User: The target is the DUF4304 domain-containing protein from Pelagerythrobacter rhizovicinus.

Target sequence: MMEKTELISKIDDVLEKHQFYRNKSLWNREYPGFVDVIDLQISKSKDMFTINIGVSDEFVTRACWGISGADMVEESLCTVRVRLGKLLYGRDVWWNLAGSTGIEEVLSAIQDVAIPFLQLNHSIDHMIETL

Starting binder: LKEIEKELEKARKELKKRMYKFFKKLDEVQKAVAKKSGKGGGVGGGSVTDEELKELLKEFSEVAKELPDAFFKFDKVQQEEEKLLDEEPEKKKQ

A model of the two together, with the target as the first chain:
Amino acid sequence: MMEKTELISKIDDVLEKHQFYRNKSLWNREYPGFVDVIDLQISKSKDMFTINIGVSDEFVTRACWGISGADMVEESLCTVRVRLGKLLYGRDVWWNLAGSTGIEEVLSAIQDVAIPFLQLNHSIDHMIETL
Amino acid sequence: LKEIEKELEKARKELKKRMYKFFKKLDEVQKAVAKKSGKGGGVGGGSVTDEELKELLKEFSEVAKELPDAFFKFDKVQQEEEKLLDEEPEKKKQ
Repeated sequence: MMEKTELISKIDDVLEKHQFYRNKSLWNREYPGFVDVIDLQISKSKDMFTINIGVSDEFVTRACWGISGADMVEESLCTVRVRLGKLLYGRDVWWNLAGSTGIEEVLSAIQDVAIPFLQLNHSIDHMIETL
Repeated sequence: LKEIEKELEKARKELKKRMYKFFKKLDEVQKAVAKKSGKGGGVGGGSVTDEELKELLKEFSEVAKELPDAFFKFDKVQQEEEKLLDEEPEKKKQ
């Protein structure tokens, strides 16, 4: 079974190539008018995980929640929110921390599926369509 | 559950409608501010009076006030769905 800290490190290796910065298991990337968010979520029994993905828009965020002093944008405050499994298979998927093949699938999907999804949603029209 | 999906779709449609209205009106305000400051020039658009800008800002305020409610309703239903999804990995082990 892979340790949480090792999984975070592997995800961080992928995401820092795409200009993300990290705090614990939360990653942000800034784009003019938007913040991209990726978040690692561990199950209660600590043997399964999933990936939460979101994009925050500055005007919607200001209208709904006001101005935040926090350094990082949480996934729960994003305008569009989706899990990686939904993007891949159209349903909620959890991967086993003991499954090296599943972990490699996730690392590849973050780069090949999540990153393009985030880029697509750097447009208000696409964000509304994604909803 | 069928009921949650039905509620989510209803809330999603309302949110999309209010986001469209919000951003359309925001665009109108931004353009009017540019014309007031002289950035937009006068070609084809003319100038914007103080009264016209004040009325537009009032309209935007009304549209903007309705966005949070639609978002919070959508978010509430989405969180209820997520609570059920978060239980699935635990249930499969039992």

Reply: Every structure and change in binding described here is a computed prediction, not a measurement.

User: In the first round, is K16F/F71Y likely to gain or lose affinity?

Reply: It is predicted to lose a great deal. In the starting design, binder K16 lies against target I128 and L131 and hydrogen-bonds to the L131 backbone, while binder F71 nestles among target V60, C64, W65 and T79. The variant has no reliable modelled placement, so neither swap can be singled out.

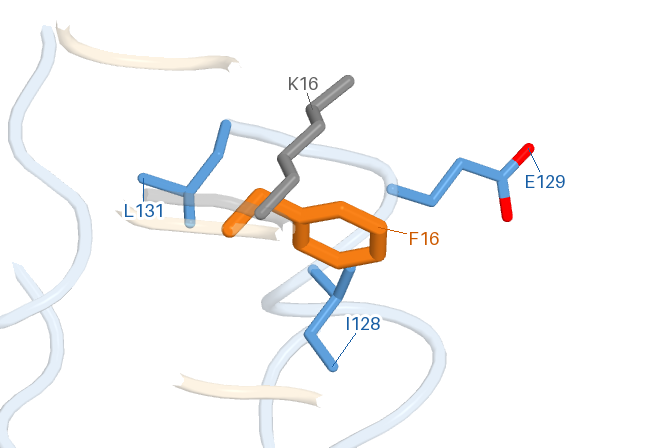
K16F overlaid on the earlier pose, with the old side chain gray, the new one orange and target I128, E129 and L131 blue. Throughout, dashed lines are the polar contacts of just the one model drawn; some don't hold up in repeat predictions, and the text doesn't count them.

User: How does L26K/D86S affect the thermodynamic favourability of binding?

Reply: Predicted favourability goes down. Binder K26 keeps leucine's contact with target F59 and adds a salt bridge to D57. But binder S86 only grazes target D92, giving up aspartate's hydrogen bond to Q41, salt bridge to R83 and contact with W94. The binder also shifts, and the losses may outweigh the new bridge.

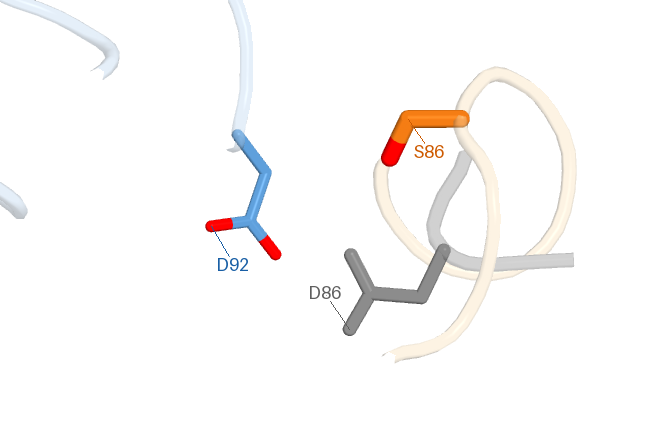
D86S near target D92, with the old binder overlaid on the new pose.

User: What does M19R/F71Q do to affinity?

Reply: It lowers predicted affinity sharply. Binder M19 normally rests against target T79, I128 and L131, and binder F71 fills the neighbouring patch. No dependable pose emerges, plausibly because both swaps bring polar groups to largely nonpolar surfaces.

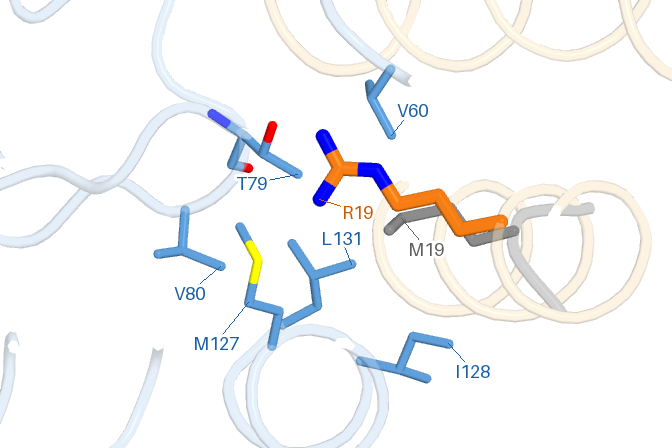
M19R overlaid on the earlier pose, near target T79, I128 and L131.

User: Does M19Q/L85F show enhanced affinity over the current lead, still the starting design?

Reply: No, predicted affinity is greatly diminished. Glutamine puts an amide at binder M19's greasy site, and phenylalanine adds bulk where binder L85 meets target D92. The pose is too uncertain to say which matters more.

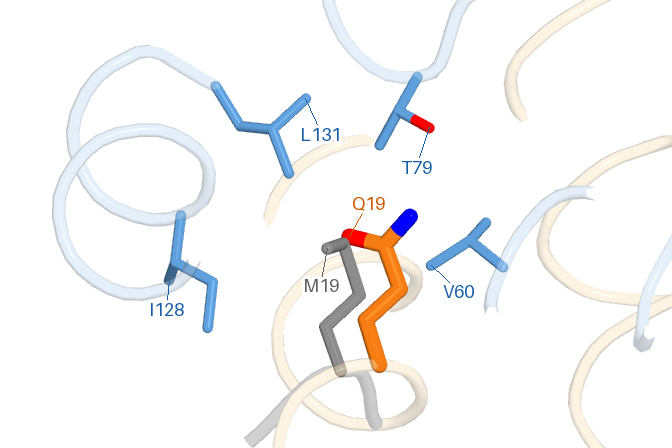
M19Q overlaid on the earlier pose, near target V60, T79, I128 and L131.

User: Would you rate F22W/D86I positive, negative or null for affinity?

Reply: Strongly negative, most likely. Binder F22 sits against target F59 and A63, where tryptophan may be too large. Isoleucine cannot reproduce binder D86's polar bonds to target Q41 and R83. Without a trustworthy pose, both explanations are tentative.

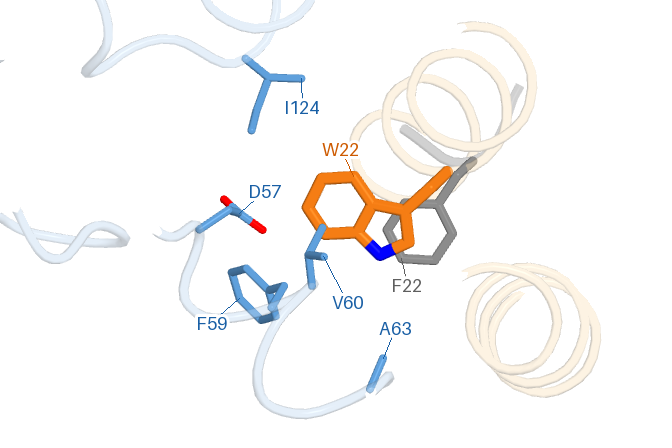
F22W beside target F59, V60 and A63.

User: Is L15I/F23L likely to gain or lose affinity?

Reply: It is likely to lose affinity. Binder I15 touches target L131 just as leucine does. At binder position 23, leucine trades the ring's contacts with target D57 and V60 for D125 and I128, keeping I124. Binder M19, F22 and L67 each lose a contact too, suggesting looser packing, although F22 gains target V60.

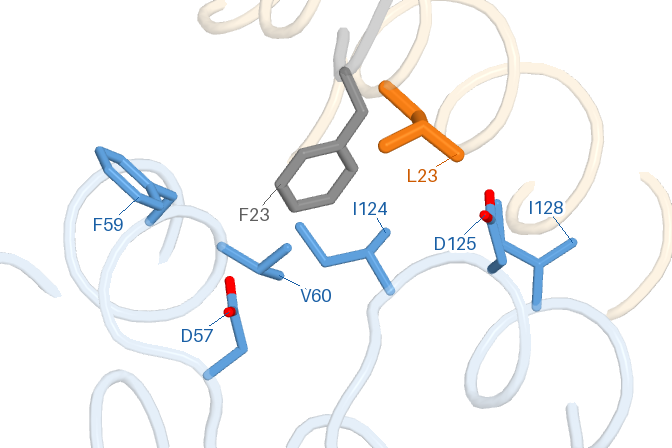
F23L among target D57, V60, I124, D125 and I128.

User: How does R12Y affect the favourability of binding?

Reply: It goes down steeply in the prediction. Binder Y12 keeps arginine's contact with target L131 and adds a hydrogen bond to that residue's backbone. Other contacts also appear, so the interface does not explain the drop.

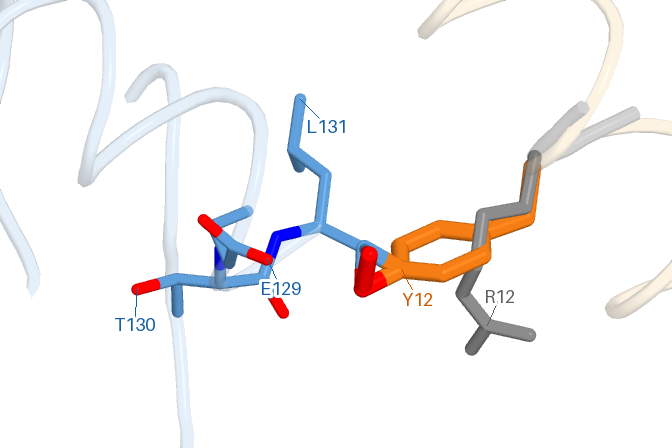
R12Y near target E129, T130 and L131.

User: What does L26Y/P68F/F71W do to affinity?

Reply: It lowers predicted affinity. Binder Y26 stays on target F59, binder F68 reaches beyond C64 to W65, and binder W71 extends its footprint to target T61, L77 and C78. Meanwhile, binder F72 loses target C64. The larger rings touch more surface but may crowd one another.

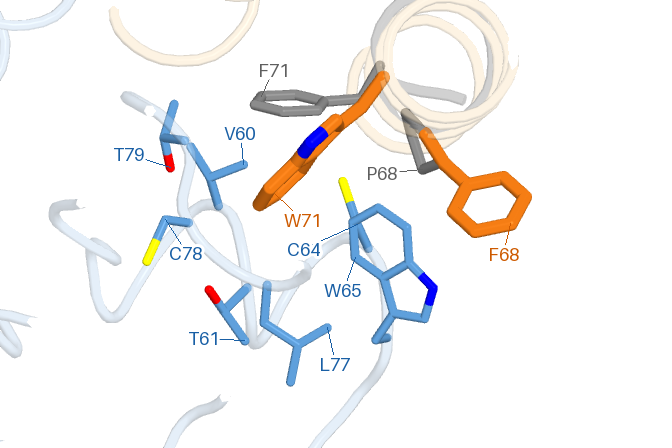
F71W and P68F against target V60, C64, W65 and T79.

User: Does D75Q show enhanced affinity over the current lead?

Reply: Yes, predicted affinity is enhanced. On the binder's second helix, D75 forms a salt bridge with target R81, whereas Q75 hydrogen-bonds to the backbone of target S76. The longer, neutral side chain may suit this loop better, especially with the target's acidic E75 nearby. This variant becomes the current lead.

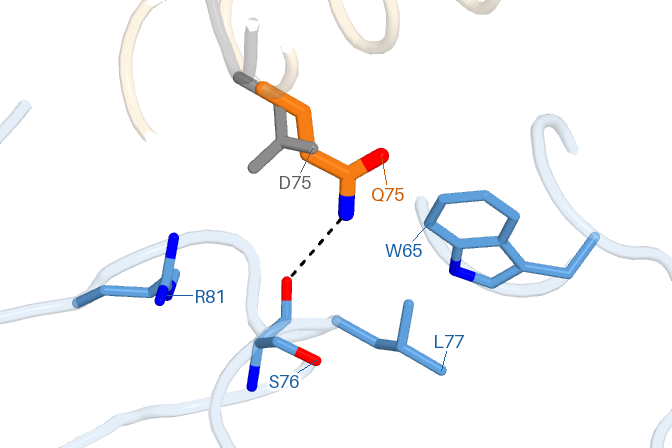
D75Q near target S76, L77 and R81.

User: Is L26Q/D86Y positive, negative or null for affinity?

Reply: Very negative, most likely. Binder Q26 still touches target F59, though with a more polar side chain. Binder Y86 leans on target W94 but forfeits the bonds to Q41 and R83. Losing the aspartate is a plausible cause, but the pair does not isolate it.

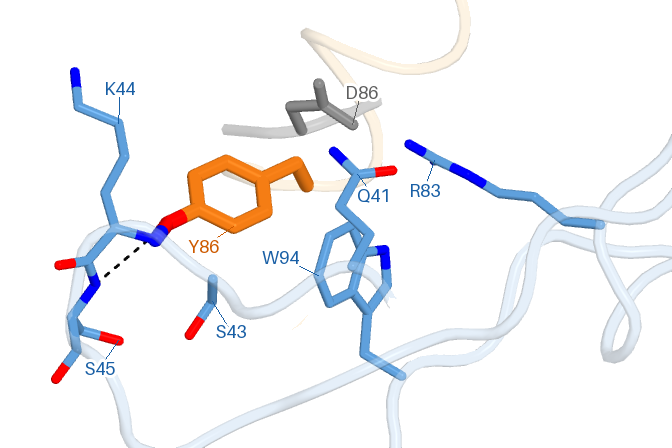
D86Y near target Q41, R83 and W94.

User: Should E82P gain or lose affinity?

Reply: It is expected to lose affinity. Binder E82 forms a salt bridge with target R81 while sitting near the like-charged E75, and proline only brushes R83. Hydrogen bonds from binder Q78 to target R81 and binder D86 to target Q41 also vanish. Despite a new bond from binder E88 to target S45, this suggests proline disturbs the helix.

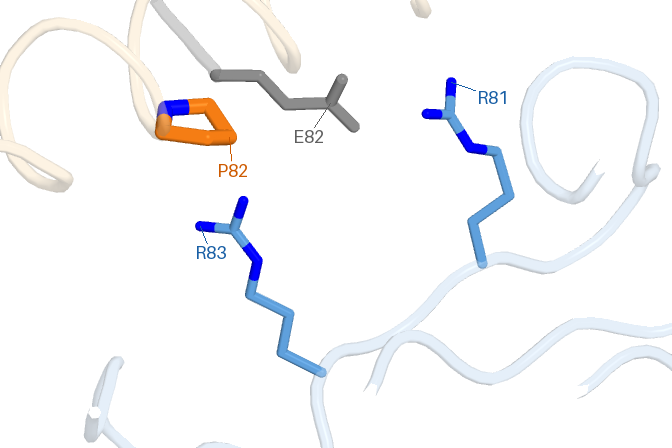
E82P beside target R81 and R83.

User: How is the favourability of binding affected by F72R/E82M?

Reply: It is essentially unaffected in the prediction. Binder F72 rests on target C64 and W65, and arginine keeps W65 while hydrogen-bonding to the C64 backbone. Binder M82 lies against target R83, shedding both glutamate's salt bridge and its repulsion. These trades may cancel, and the current lead stays.

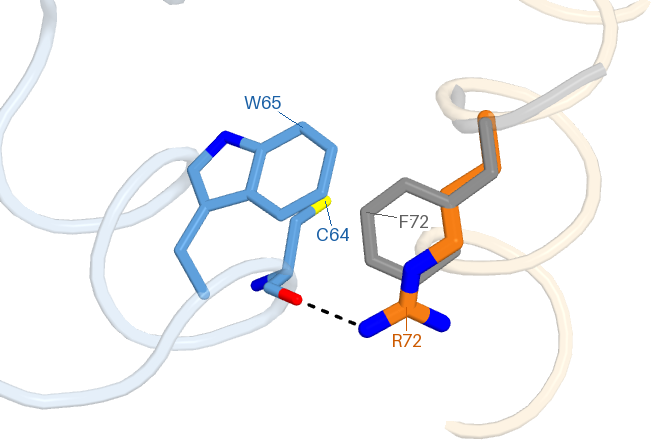
F72R beside target C64 and W65.

User: What does R12E/M19R do to affinity?

Reply: It is predicted to lower it greatly. One swap reverses the binder's charge beside target L131, and the other puts a charge against target T79, I128 and L131. No credible pose results, echoing the earlier variants that replace binder M19.

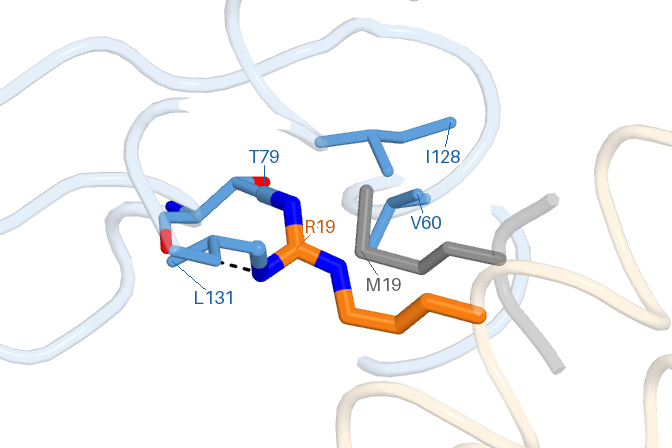
M19R near target V60, T79, I128 and L131.

User: Does F23W/E82Y enhance affinity over the current lead?

Reply: Yes, according to the prediction. Binder W23 leaves target F59 and V60 to lie on I124 and D125, while binder F22 picks up V60 and I124 and binder F74 reaches L131. Binder Y82 rests against target R81 and R83, where an aromatic face could complement the arginines without repelling E75. Either swap could be responsible, and both enter the current lead.

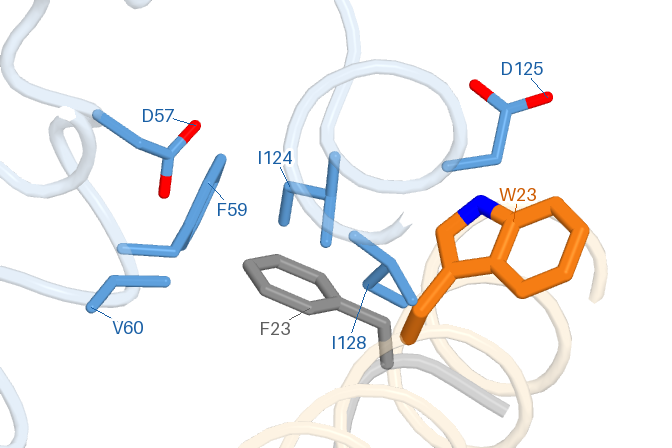
F23W among target F59, V60, I124 and D125.

User: How would you rate F22V/F74L/K93Q for affinity?

Reply: Positive, most likely. Binder V22 keeps target F59 but releases V60, A63 and I124. Binder L74 only skims target T79 and L131, and binder Q93 gives up lysine's bonds to target S45 and D47. Amid other small losses, binder M19 gains target I124, W23 gains I128 and F60 gains F59. Smaller side chains may let their neighbours settle better. All three swaps join the current lead.

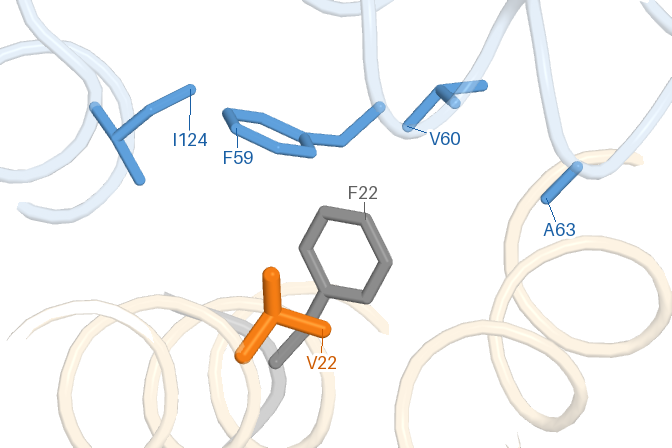
F22V near target F59, V60, A63 and I124.

User: Is E90S likely to gain or lose affinity?

Reply: Likely neither; affinity probably holds. Binder E90 hydrogen-bonds to the target loop at K44 and S45, whereas S90 makes a backbone-to-backbone bond with target W94. Binder P89 loses target S43 and M48. This end seems able to settle in either arrangement, and the current lead keeps E90.

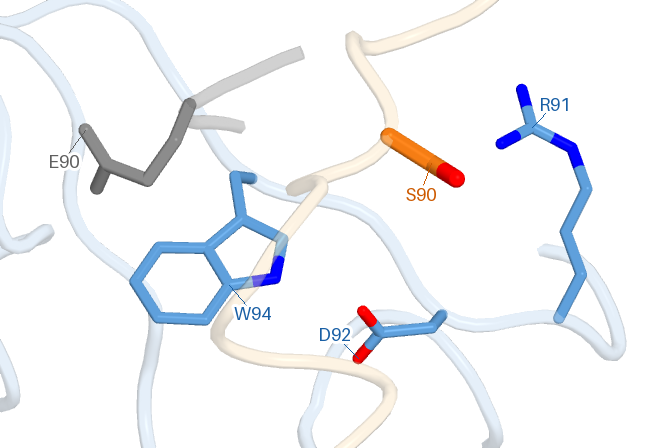
E90S near target R91, D92 and W94, with the old binder overlaid on the new pose.

User: How does F71K affect the favourability of binding?

Reply: Predicted favourability goes down. Binder K71 still touches target V60 and C64, reaches T79 and hydrogen-bonds to the backbone of L77 and C78, but loses the ring's contact with W65. Binder M19 and W23 also slip off target I124 and I128, respectively. Polar bonds apparently cannot replace phenylalanine's fit here.

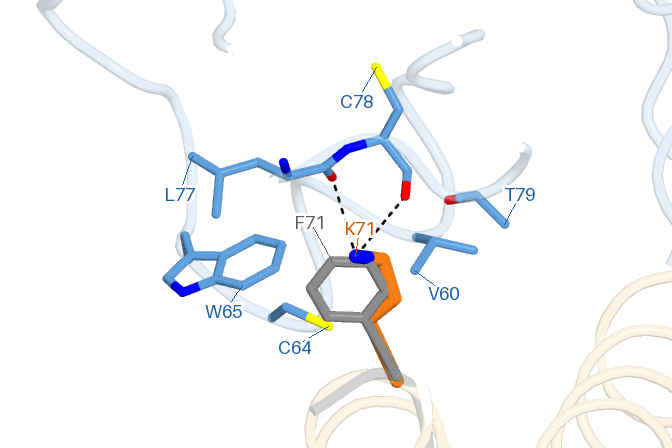
F71K among target V60, C64, W65, L77 and C78.

User: Which design is best overall, and what does this target want?

Reply: The best carries F22V/F23W/F74L/D75Q/E82Y/K93Q. It has a confidently modelled interface and is predicted to bind far better than the start.

Final binder: LKEIEKELEKARKELKKRMYKVWKKLDEVQKAVAKKSGKGGGVGGGSVTDEELKELLKEFSEVAKELPDAFFKLQKVQQEEYKLLDEEPEKKQQ

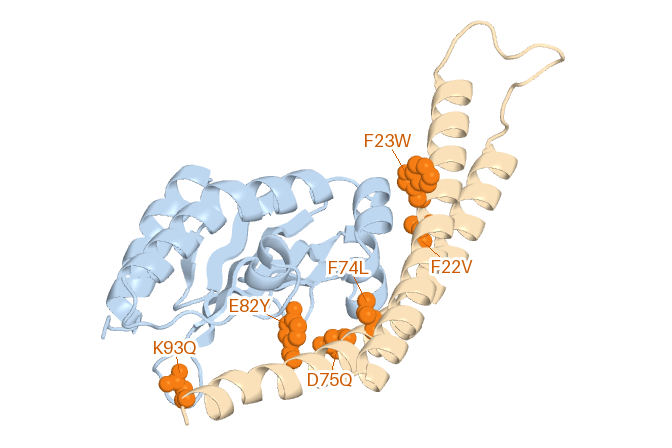
The final complex, with the target pale blue, the binder pale orange and side chains that differ from the start as orange spheres.

The predictions favor a closely fitted hydrophobic core. Binder M19 and W23 cover target I124 and I128, with L15 and K16 against L131. Binder V22, L26, F60 and L67 surround target F59, and binder F71 sits against target V60, C64 and W65. Every variant replacing M19, L26 or F71 fares worse, though only F71K isolates the position.

Further along the second helix, they favor a neutral amide at binder position 75 for the target S76 backbone, and aspartate at 86 for target Q41 and R83. Tyrosine at binder 82 and smaller side chains at 22 and 74 also look suitable, with the credit shared among accompanying swaps. Binder positions 72 and 90 appear more forgiving.

The predictions argue against polar or charged residues at binder positions 19 and 71, piling larger rings into the core, proline at 82 and tyrosine at 12. Extra contacts alone are a poor guide to predicted affinity against this target.